# Tuning an antibody Fv against an ArsR family regulator

Target, a bacterial transcriptional regulator of the ArsR family: MEFDSAISAFSALSQETRLQALRLLVKKGPGGLSAGALAEALGVSAPTMSFHLKELANAGLVLSRKTGRSVIYAADYAGVRALVDFLLADCCQGDPRLCGPYVIKEKQETAV

Starting antibody Fv, heavy and light variable domains: VH: QVQLQQSGADLVRPGASVKLSCTASGFDINDVSMHWVKQRPEQGLEWIGRINALLKFAKYAPKFQDKATLTADTSSNTAYLQLSSLTSEDTAVYYCGRFMEHSSWGQGTTLTVSS VL: DIVMTQSQKLMSTSVGDRVSITCKASQIVGTDLAWYQQKPGQSPKPLIYLASTRHTGVPDRFTGSGSGTDFTLTINNVQSDDLADYFCLQSLSSPFTFGAGTKLELK

Computed backbone of the complex, before any changes:
Amino acid sequence: MEFDSAISAFSALSQETRLQALRLLVKKGPGGLSAGALAEALGVSAPTMSFHLKELANAGLVLSRKTGRSVIYAADYAGVRALVDFLLADCCQGDPRLCGPYVIKEKQETAV
Amino acid sequence: QVQLQQSGADLVRPGASVKLSCTASGFDINDVSMHWVKQRPEQGLEWIGRINALLKFAKYAPKFQDKATLTADTSSNTAYLQLSSLTSEDTAVYYCGRFMEHSSWGQGTTLTVSS
Amino acid sequence: DIVMTQSQKLMSTSVGDRVSITCKASQIVGTDLAWYQQKPGQSPKPLIYLASTRHTGVPDRFTGSGSGTDFTLTINNVQSDDLADYFCLQSLSSPFTFGAGTKLELK
Repeated sequence: MEFDSAISAFSALSQETRLQALRLLVKKGPGGLSAGALAEALGVSAPTMSFHLKELANAGLVLSRKTGRSVIYAADYAGVRALVDFLLADCCQGDPRLCGPYVIKEKQETAV
Repeated sequence: QVQLQQSGADLVRPGASVKLSCTASGFDINDVSMHWVKQRPEQGLEWIGRINALLKFAKYAPKFQDKATLTADTSSNTAYLQLSSLTSEDTAVYYCGRFMEHSSWGQGTTLTVSS
Repeated sequence: DIVMTQSQKLMSTSVGDRVSITCKASQIVGTDLAWYQQKPGQSPKPLIYLASTRHTGVPDRFTGSGSGTDFTLTINNVQSDDLADYFCLQSLSSPFTFGAGTKLELK
């Protein structure tokens, strides 16, 4: 993940409704939720939720798909993982107490 | 059928605390924000706040931030409003509800704070 | 806080009339505006959401209009059952805020 992409992702998450929406979609799993279901869960209007979902999609954090007449949003788990990996790249000095499971995989690939 | 059943009327003394309940049927409180509203004849309707039980996140109007605590119990499908340090200004009818497309309100709970 | 102003506190009308109840926001709320009906001793009943969309079961004689800051609830062919208090609510921005209400009564 490039720095510009990471900045875009963090900027998108630096808003209460967008952060809550991503957390809810992550917990929901790949099945996702409609904008209306998210709006009701978070106590905002459907138009406001749709605006925030566009911001999250543009930042590579959610995906949308059509299912019949509905648009369903789900977390982009690859995008979310890439953002976490960006934060933890080169981290922890090999000490798992600092970063846990993220420390080991980068070093193993490089040693080959 | 969607219903919100609120706890019965309560008479309490100043300085006490009270916990009002709102039990939902016909939907899962994890799927919505549950809102609370205060109504007094002279001051009209005031939004207290909302809670999402799944995220365990509550948002309050600033006026109520030190007065009200919103909680939820998913196992009983019940939302709660706790009011602390009661004064005569807390005498009101309190409603729980869902807003927007699926708007539905409980029957209200009358709280009387009297010395 | 966004102040919601209902300039008419009391309106007198007759059965069969057309009545318009107004609500003005102190800031732009887009279409995040709802209308509620409340009768004495009852909880508020939802009428309109998103400024103009009727809730299920609300008669066609109730119409909501407006966007931005200026909103109107119009009741065509007023019935005796329509005599109540009417409130607007903005839901764009926390804290959510209500109008003070407009009471509709018979002449």

Antibody residues are labelled HC (heavy chain) or LC (light chain) and numbered sequentially along each chain, without an antibody numbering scheme. Residues with neither label belong to the target.

The site has a helical stretch carrying Glu16, Thr17, Gln20, Arg23, Leu24 and Lys27, with Gln15 in the loop just before it. Another helix contributes Ala37, Glu40, Ala41 and Leu42, then runs into a loop of Gly43, Val44 and Ser45, followed by the helical Pro47 and Thr48. In the starting design, CDR-H2 covers the first stretch, CDR-H1 and CDR-H3 gather around Glu40 and the loop, and the light chain meets the region from Ser45 to Thr48.

All structures and binding changes here are a model's predictions, not experimental observations. Each mutant is built on the best design so far, called the baseline, and compared with it.

1. LC Ser94→Thr scores about level with the baseline. Neither side chain at this CDR-L3 position keeps a lasting contact with the target, so the added methyl group appears to have little to act on. HC Arg50 picks up a hydrogen bond to the Gly43 backbone, without evident benefit. The starting design remains the baseline.

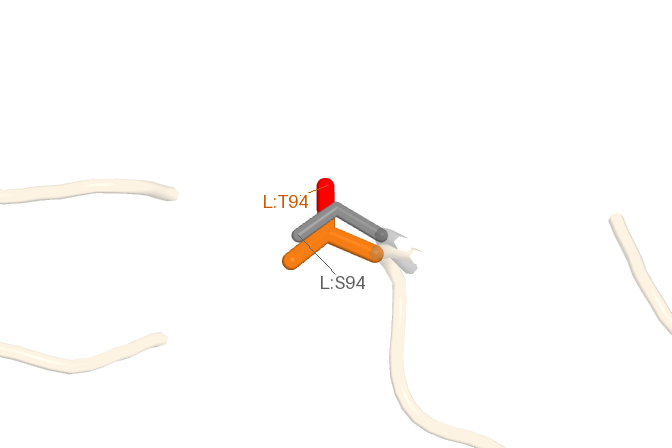
LC Ser94→Thr, with no target residue near enough to draw; close-ups show the old side chain in gray, the new one in orange and target residues in blue. Here and below, any dashes link polar atoms that lie close in one sampled model; a bond that most other predictions lack is treated as absent in the text.

2. HC Leu54→Gly + LC Leu50→Glu falls far below the baseline. The model cannot place this mutant on the target with confidence, so only the old contacts offer clues. HC Leu54, in CDR-H2, lies against Leu24 and Lys27, while LC Leu50, in CDR-L2, rests on Pro47. Glycine removes one hydrophobic side chain, and glutamate puts a charge where the other met a nonpolar ring. Either could be costly, and both are dropped.

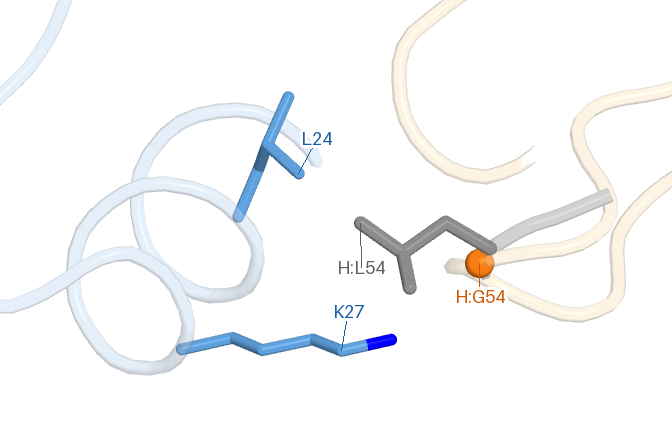
HC Leu54→Gly, shown with the target's Leu24 and Lys27.

3. With HC Val32→Ile, the score is essentially unchanged. Valine at this CDR-H1 position leans against Glu40, and isoleucine does the same. Both are branched and nonpolar, and the extra carbon seems to be tolerated without finding anything new to touch. The baseline keeps its valine.

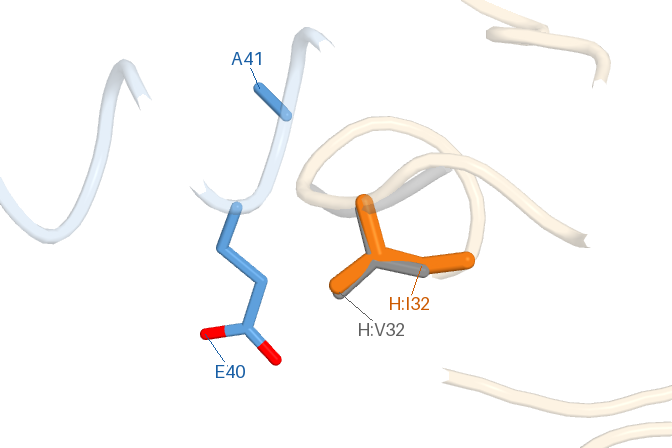
HC Val32→Ile beside the target's Glu40 and Ala41.

4. HC Ser33→Val + HC Arg98→Tyr scores far below the baseline, and no reliable complex emerges. In the baseline, HC Ser33 of CDR-H1 forms backbone-to-backbone hydrogen bonds with Glu40 and Ala41, and also bonds to the backbone of Ala41 and Gly43. HC Arg98, in CDR-H3, makes a salt bridge with Glu40. Valine has no hydroxyl and is bulkier than serine, while tyrosine has no positive charge. The pair probably disrupts the grip on this helix end, though the two effects cannot be separated. Neither mutation is kept.

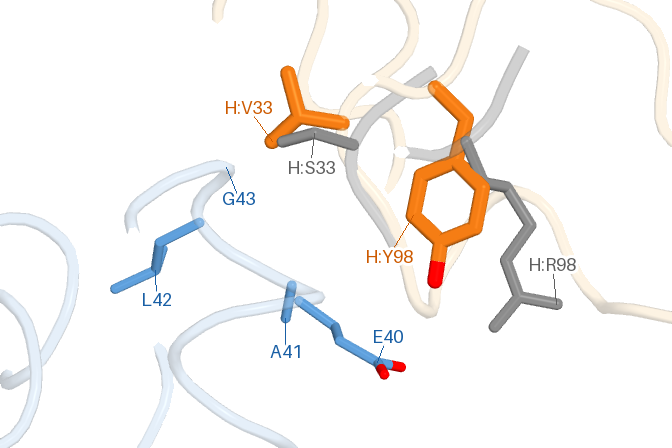
HC Ser33→Val + HC Arg98→Tyr, with the target's Glu40, Ala41, Leu42 and Gly43.

5. HC His35→Gln + HC Met100→Gln + LC Ser94→Thr scores above the baseline. In CDR-H3, HC Met100 lay against Val44, whereas the glutamine sits against Ser45. HC Gln35 only grazes Gly43, as the histidine did, and LC Thr94 stays clear of the target. HC Ser33 trades its bonds to Ala41 and Gly43 for contact with Leu42, though its backbone-to-backbone pairing survives, and HC Arg50 gains a bond to the Gly43 backbone. A polar amide may suit this loop better than methionine. The threonine did little alone, which points toward the glutamines without distinguishing between them. All three mutations enter the baseline.

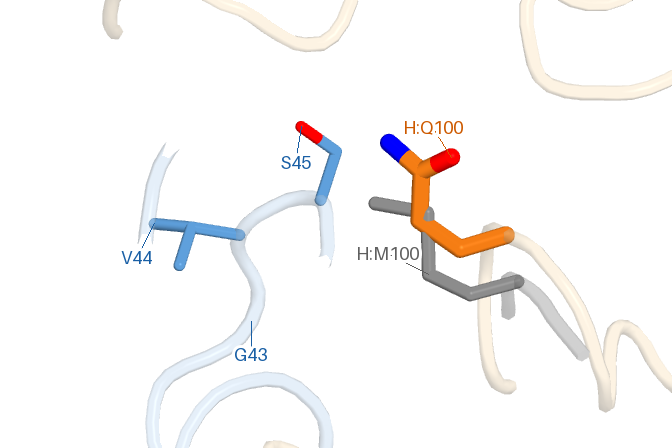
HC Met100→Gln next to the target's Gly43, Val44 and Ser45.

6. HC Phe57→Gln + LC Leu92→Tyr + LC Phe96→Leu comes in below the baseline. The ring of HC Phe57, in CDR-H2, covers Glu16 and Gln20, and glutamine replaces that with a hydrogen bond to Gln20. In CDR-L3, the faint contacts of LC Leu92 with Thr48 and LC Phe96 with Gly43 disappear. HC Ser33 reverts to its earlier contacts, and HC Arg50 loses both a salt bridge with Glu16 and a bond to the Leu42 backbone. The new hydrogen bond may be poor compensation for these losses, but no single mutation can be blamed. The baseline stands.

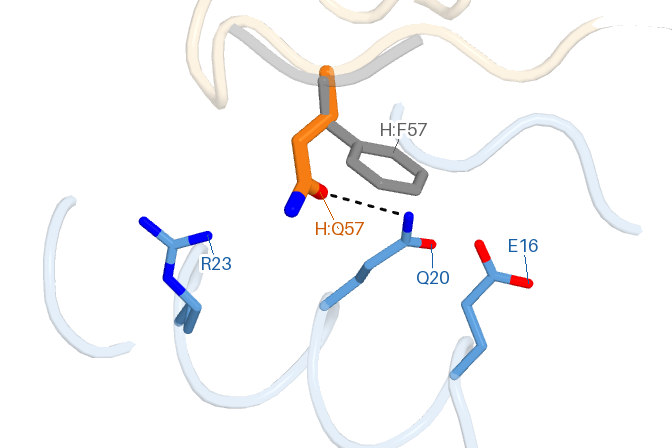
HC Phe57→Gln among the target's Glu16, Gln20 and Arg23.

7. HC Leu55→Phe lowers the score. This CDR-H2 leucine nestles against Gln20, Arg23 and Leu24, and phenylalanine keeps Arg23 and Leu24 but not Gln20. Other contacts loosen too: HC Leu54 leaves Leu24, HC Ser33 leaves Leu42 while regaining a bond to Ala41, and HC His102 no longer rests against Glu40. Both side chains are hydrophobic, so the likely issue is shape, with the larger, flat ring unsettling its neighbours. Leucine stays.

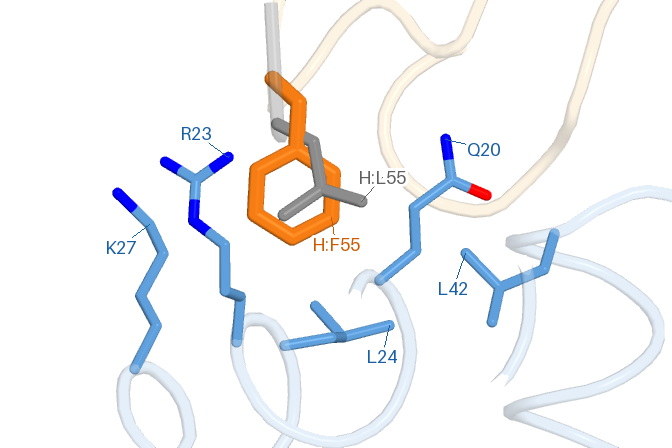
HC Leu55→Phe, with the target's Gln20, Arg23, Leu24, Lys27 and Leu42.

8. HC Asn52→Gln lifts the score above the baseline. Both amides hydrogen-bond from CDR-H2 to the backbone of Ala41, and the only other change is that HC Arg50 loses its bond to Gly43. The contacts therefore do not explain the gain. Glutamine's extra methylene may let it make the same bond with less strain, but that is conjecture. HC Gln52 is carried forward.

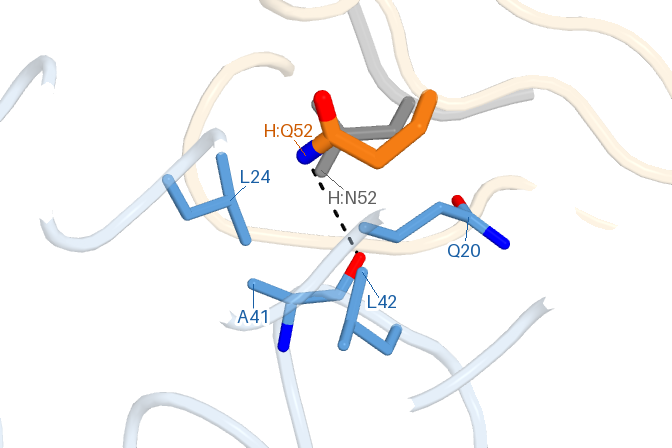
HC Asn52→Gln, with the target's Gln20, Leu24, Ala41 and Leu42.

9. HC Ser33→Pro lands far below the baseline. Proline touches Ala41, Leu42 and Gly43, but the backbone-to-backbone bonds with Glu40 and Ala41 are gone. HC Val32 gains contact with Glu40, while HC Gln100 loses Ser45. Proline has no backbone NH to donate and restricts the shape of the loop, which probably explains the lost pairing. Nonpolar contact seems a poor substitute here, and serine is retained.

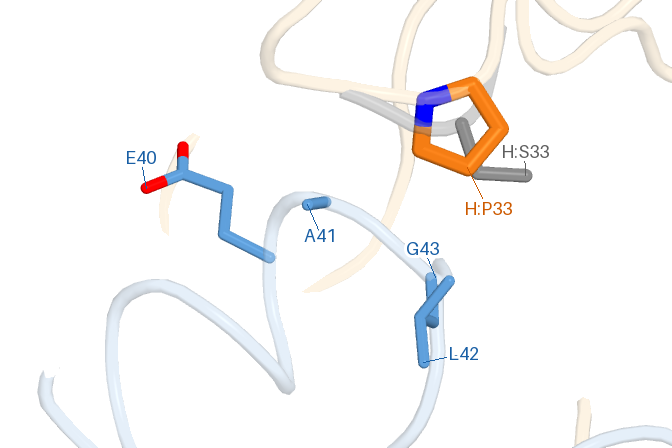
HC Ser33→Pro alongside the target's Glu40, Ala41, Leu42 and Gly43.

10. For HC Gln52→Tyr, the score drops far below the baseline. The hydrogen bond to the Ala41 backbone gives way to a ring pressed against Leu24 and Ala41. HC Leu54 loses Leu24, HC Leu55 loses Gln20 and HC Ser33 loses Leu42. New contacts from HC Val32 to Glu40 and HC Ser33 to Ala41 do not make up for this. Since asparagine and glutamine both make the backbone bond, the position appears to suit a slim amide, with tyrosine crowding the nearby leucines. Glutamine stays.

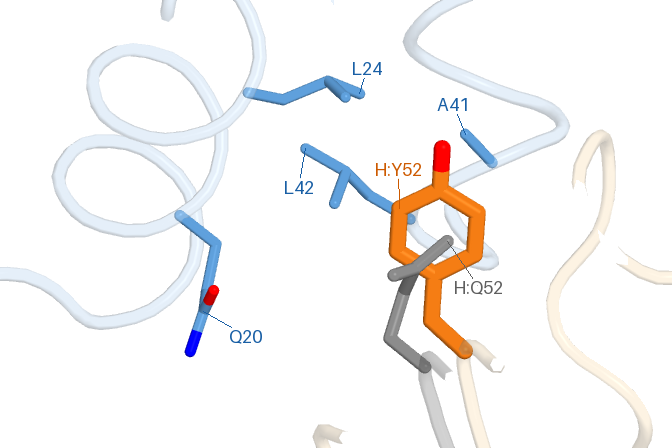
HC Gln52→Tyr, with the target's Gln20, Leu24, Ala41 and Leu42.

11. HC Leu54→Glu + HC Leu55→Phe + HC Arg98→Met scores far below the baseline. HC Glu54 forms a salt bridge with Lys27 but gives up Leu24, and HC Met98 merely brushes Glu40, where arginine had a salt bridge. HC Phe55 this time keeps Gln20, Arg23 and Leu24. Elsewhere, HC Gln52 loses its bond to Ala41, HC Phe57 slips off Gln20, and HC Lys59 stops lying against Glu16. The phenylalanine was already unfavorable alone, and the larger drop here suggests that the other mutations add to the cost despite the new charge pair. None is adopted.

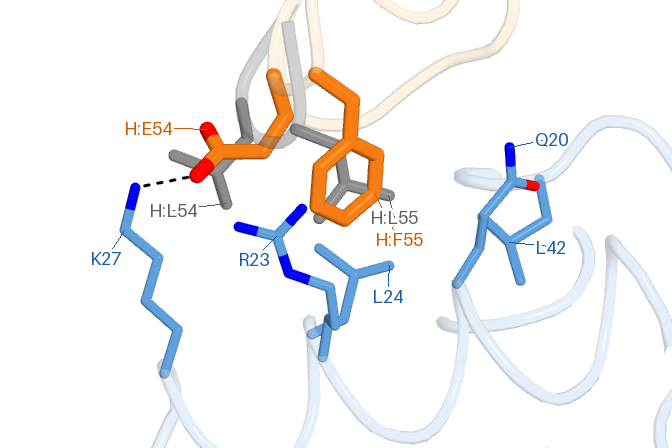
HC Leu54→Glu + HC Leu55→Phe, with the target's Gln20, Arg23, Leu24, Lys27 and Leu42.

12. HC Arg98→Lys + LC Pro95→Val comes out above the baseline. Lysine preserves the salt bridge with Glu40, and LC Val95, like the proline, has no persistent target contact. Around them, HC Gln100 moves from Ser45 to Gly43, bonding to its backbone, and LC Thr94 now reaches Glu16. HC Arg50 loses its bond to the Leu42 backbone, and HC His102 its bond to Glu40. Lysine may let CDR-H3 settle differently, or removing proline may free CDR-L3, but neither is tested alone. Both join the baseline.

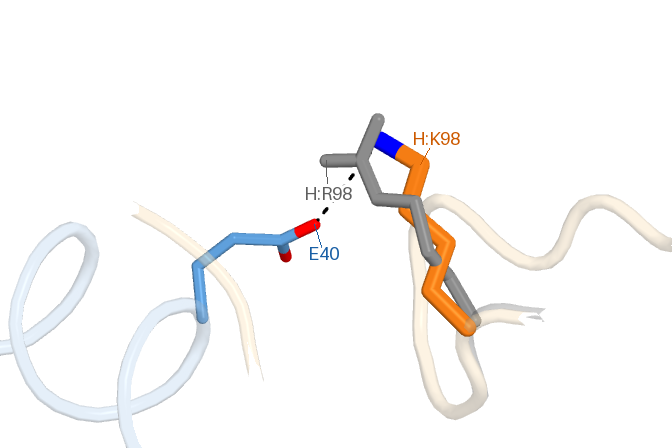
HC Arg98→Lys and the target's Glu40.

13. HC Ser33→Gly + LC Asp32→Trp ends up far below the baseline, with no dependable placement on the target. HC Ser33 had paired with the backbone of Glu40 and Ala41 and touched Leu42. Glycine could still make backbone bonds, but it lacks a side chain and makes the loop more flexible. LC Asp32, in CDR-L1, had hydrogen-bonded to Ser45 and Thr48, whose hydroxyls suit a compact carboxylate and probably not a bulky indole. Either change might be responsible, and both are discarded.

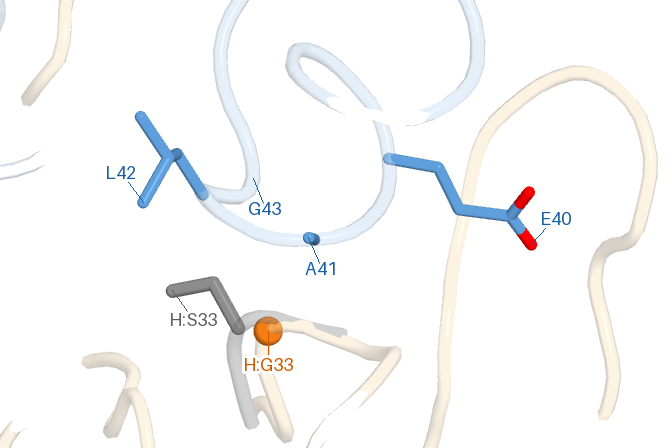
HC Ser33→Gly, with the target's Glu40, Ala41, Leu42 and Gly43.

14. HC Gln100→Tyr + LC Val95→Pro scores below the baseline. Tyrosine spreads across Gly43, Val44 and Ser45 but lacks glutamine's bond to the Gly43 backbone. HC Arg50 regains bonds to the backbone of Leu42 and Gly43, while LC Asp32 loses Thr48. The restored LC Pro95 stays off the target, and LC Thr94 loses Glu16. That contact arrived with LC Val95 and leaves with it, hinting that the valine helps position its neighbour, although the tyrosine clouds the comparison. The baseline is unchanged.

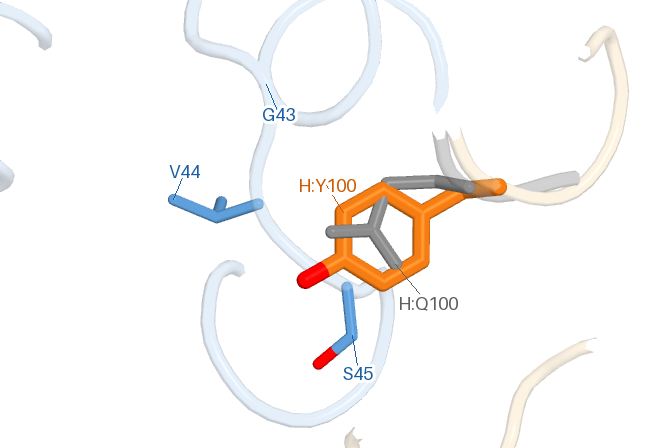
HC Gln100→Tyr beside the target's Gly43, Val44 and Ser45.

15. HC Arg50→His + HC Phe57→Ser puts the score far below the baseline. Histidine loses the arginine's salt bridge with Glu16 and only skims Leu42. Serine hardly reaches Gln20, where phenylalanine covered both Gln20 and Glu16. HC Gln52 also loses its bond to Ala41, and HC Leu54 leaves Leu24, though LC Thr94 gains a hydrogen bond to Glu16. Shortening both side chains probably weakens the hold of CDR-H2 as a whole, and neither mutation is kept.

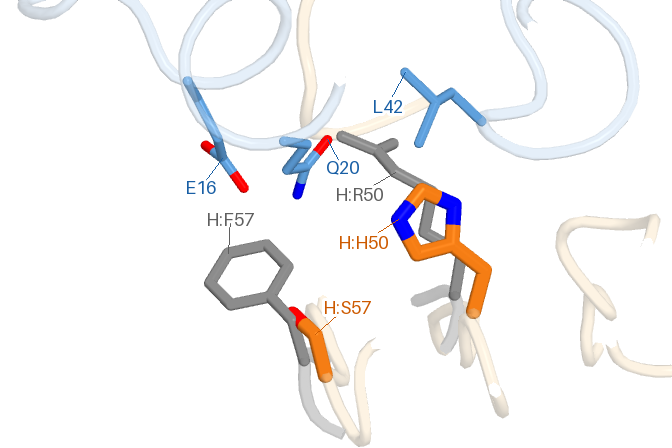
HC Arg50→His + HC Phe57→Ser, with the target's Glu16, Gln20 and Leu42.

16. HC Ser103→Asp + LC Thr94→Ser scores on a par with the baseline. Neither serine nor aspartate at HC position 103, in CDR-H3, engages the target consistently. LC Ser94 makes only a glancing contact with Glu16, and HC Lys59 no longer lies against that residue, though it keeps its salt bridge. As in the first mutant, the choice between serine and threonine seems to matter little. The baseline stays as it is.

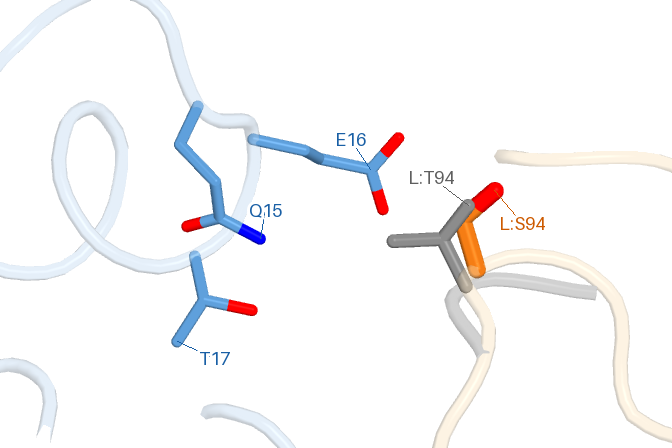
LC Thr94→Ser near the target's Gln15, Glu16 and Thr17.

The best design overall is mutant 12, which scores far above the starting Fv and has a confidently predicted interface. It carries HC His35→Gln + HC Asn52→Gln + HC Arg98→Lys + HC Met100→Gln + LC Ser94→Thr + LC Pro95→Val.

Final sequence: VH: QVQLQQSGADLVRPGASVKLSCTASGFDINDVSMQWVKQRPEQGLEWIGRIQALLKFAKYAPKFQDKATLTADTSSNTAYLQLSSLTSEDTAVYYCGKFQEHSSWGQGTTLTVSS VL: DIVMTQSQKLMSTSVGDRVSITCKASQIVGTDLAWYQQKPGQSPKPLIYLASTRHTGVPDRFTGSGSGTDFTLTINNVQSDDLADYFCLQSLSTVFTFGAGTKLELK

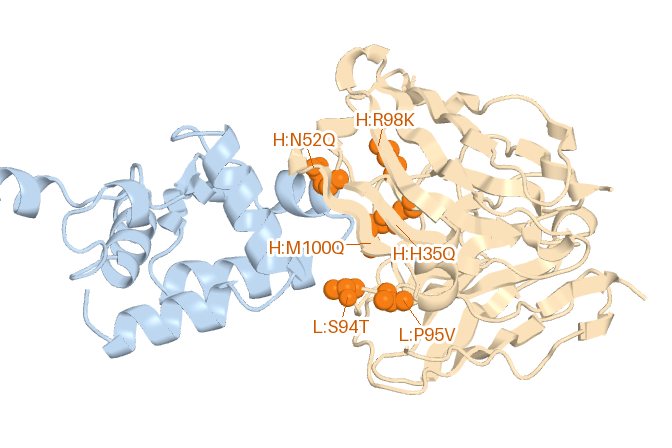
The whole final complex, with the target in pale blue, the antibody in pale orange and the side chains that differ from the start as orange spheres.

What does this target want from a binder? The predictions favor close hydrogen bonding to the backbone from Glu40 to Gly43. In the final model, HC Asp31 and HC Ser33 pair with it through their own backbones, HC Gln52 bonds to Ala41, and HC Gln100 bonds to Gly43. Serine at HC 33 and glutamine at HC 52 have the most direct support, because each is compared with alternatives in single mutants.

On the neighbouring helix, the predictions favor hydrophobic cover, with HC Leu54 and HC Leu55 over Leu24 and its neighbours and HC Phe57 over Glu16 and Gln20. They also favor positive partners for the acidic residues: HC Arg50 and HC Lys59 for Glu16, and HC Lys98 for Glu40. The light chain adds a small polar partner for Ser45 and Thr48 in LC Asp32, and a nonpolar one for Pro47 in LC Leu50. Apart from HC Leu55, these preferences rest on modelled contacts or combined mutations and are less certain.

The clearest things to avoid, by these predictions, are proline at HC 33 and aromatic rings at HC 52 or 55. Every mutant that removes the positive charge at HC 50 or 98, or puts a polar residue or glycine at HC 54 or 57, also scores lower, though always in company with other changes. Conservative swaps at HC 32 and LC 94 make little predicted difference.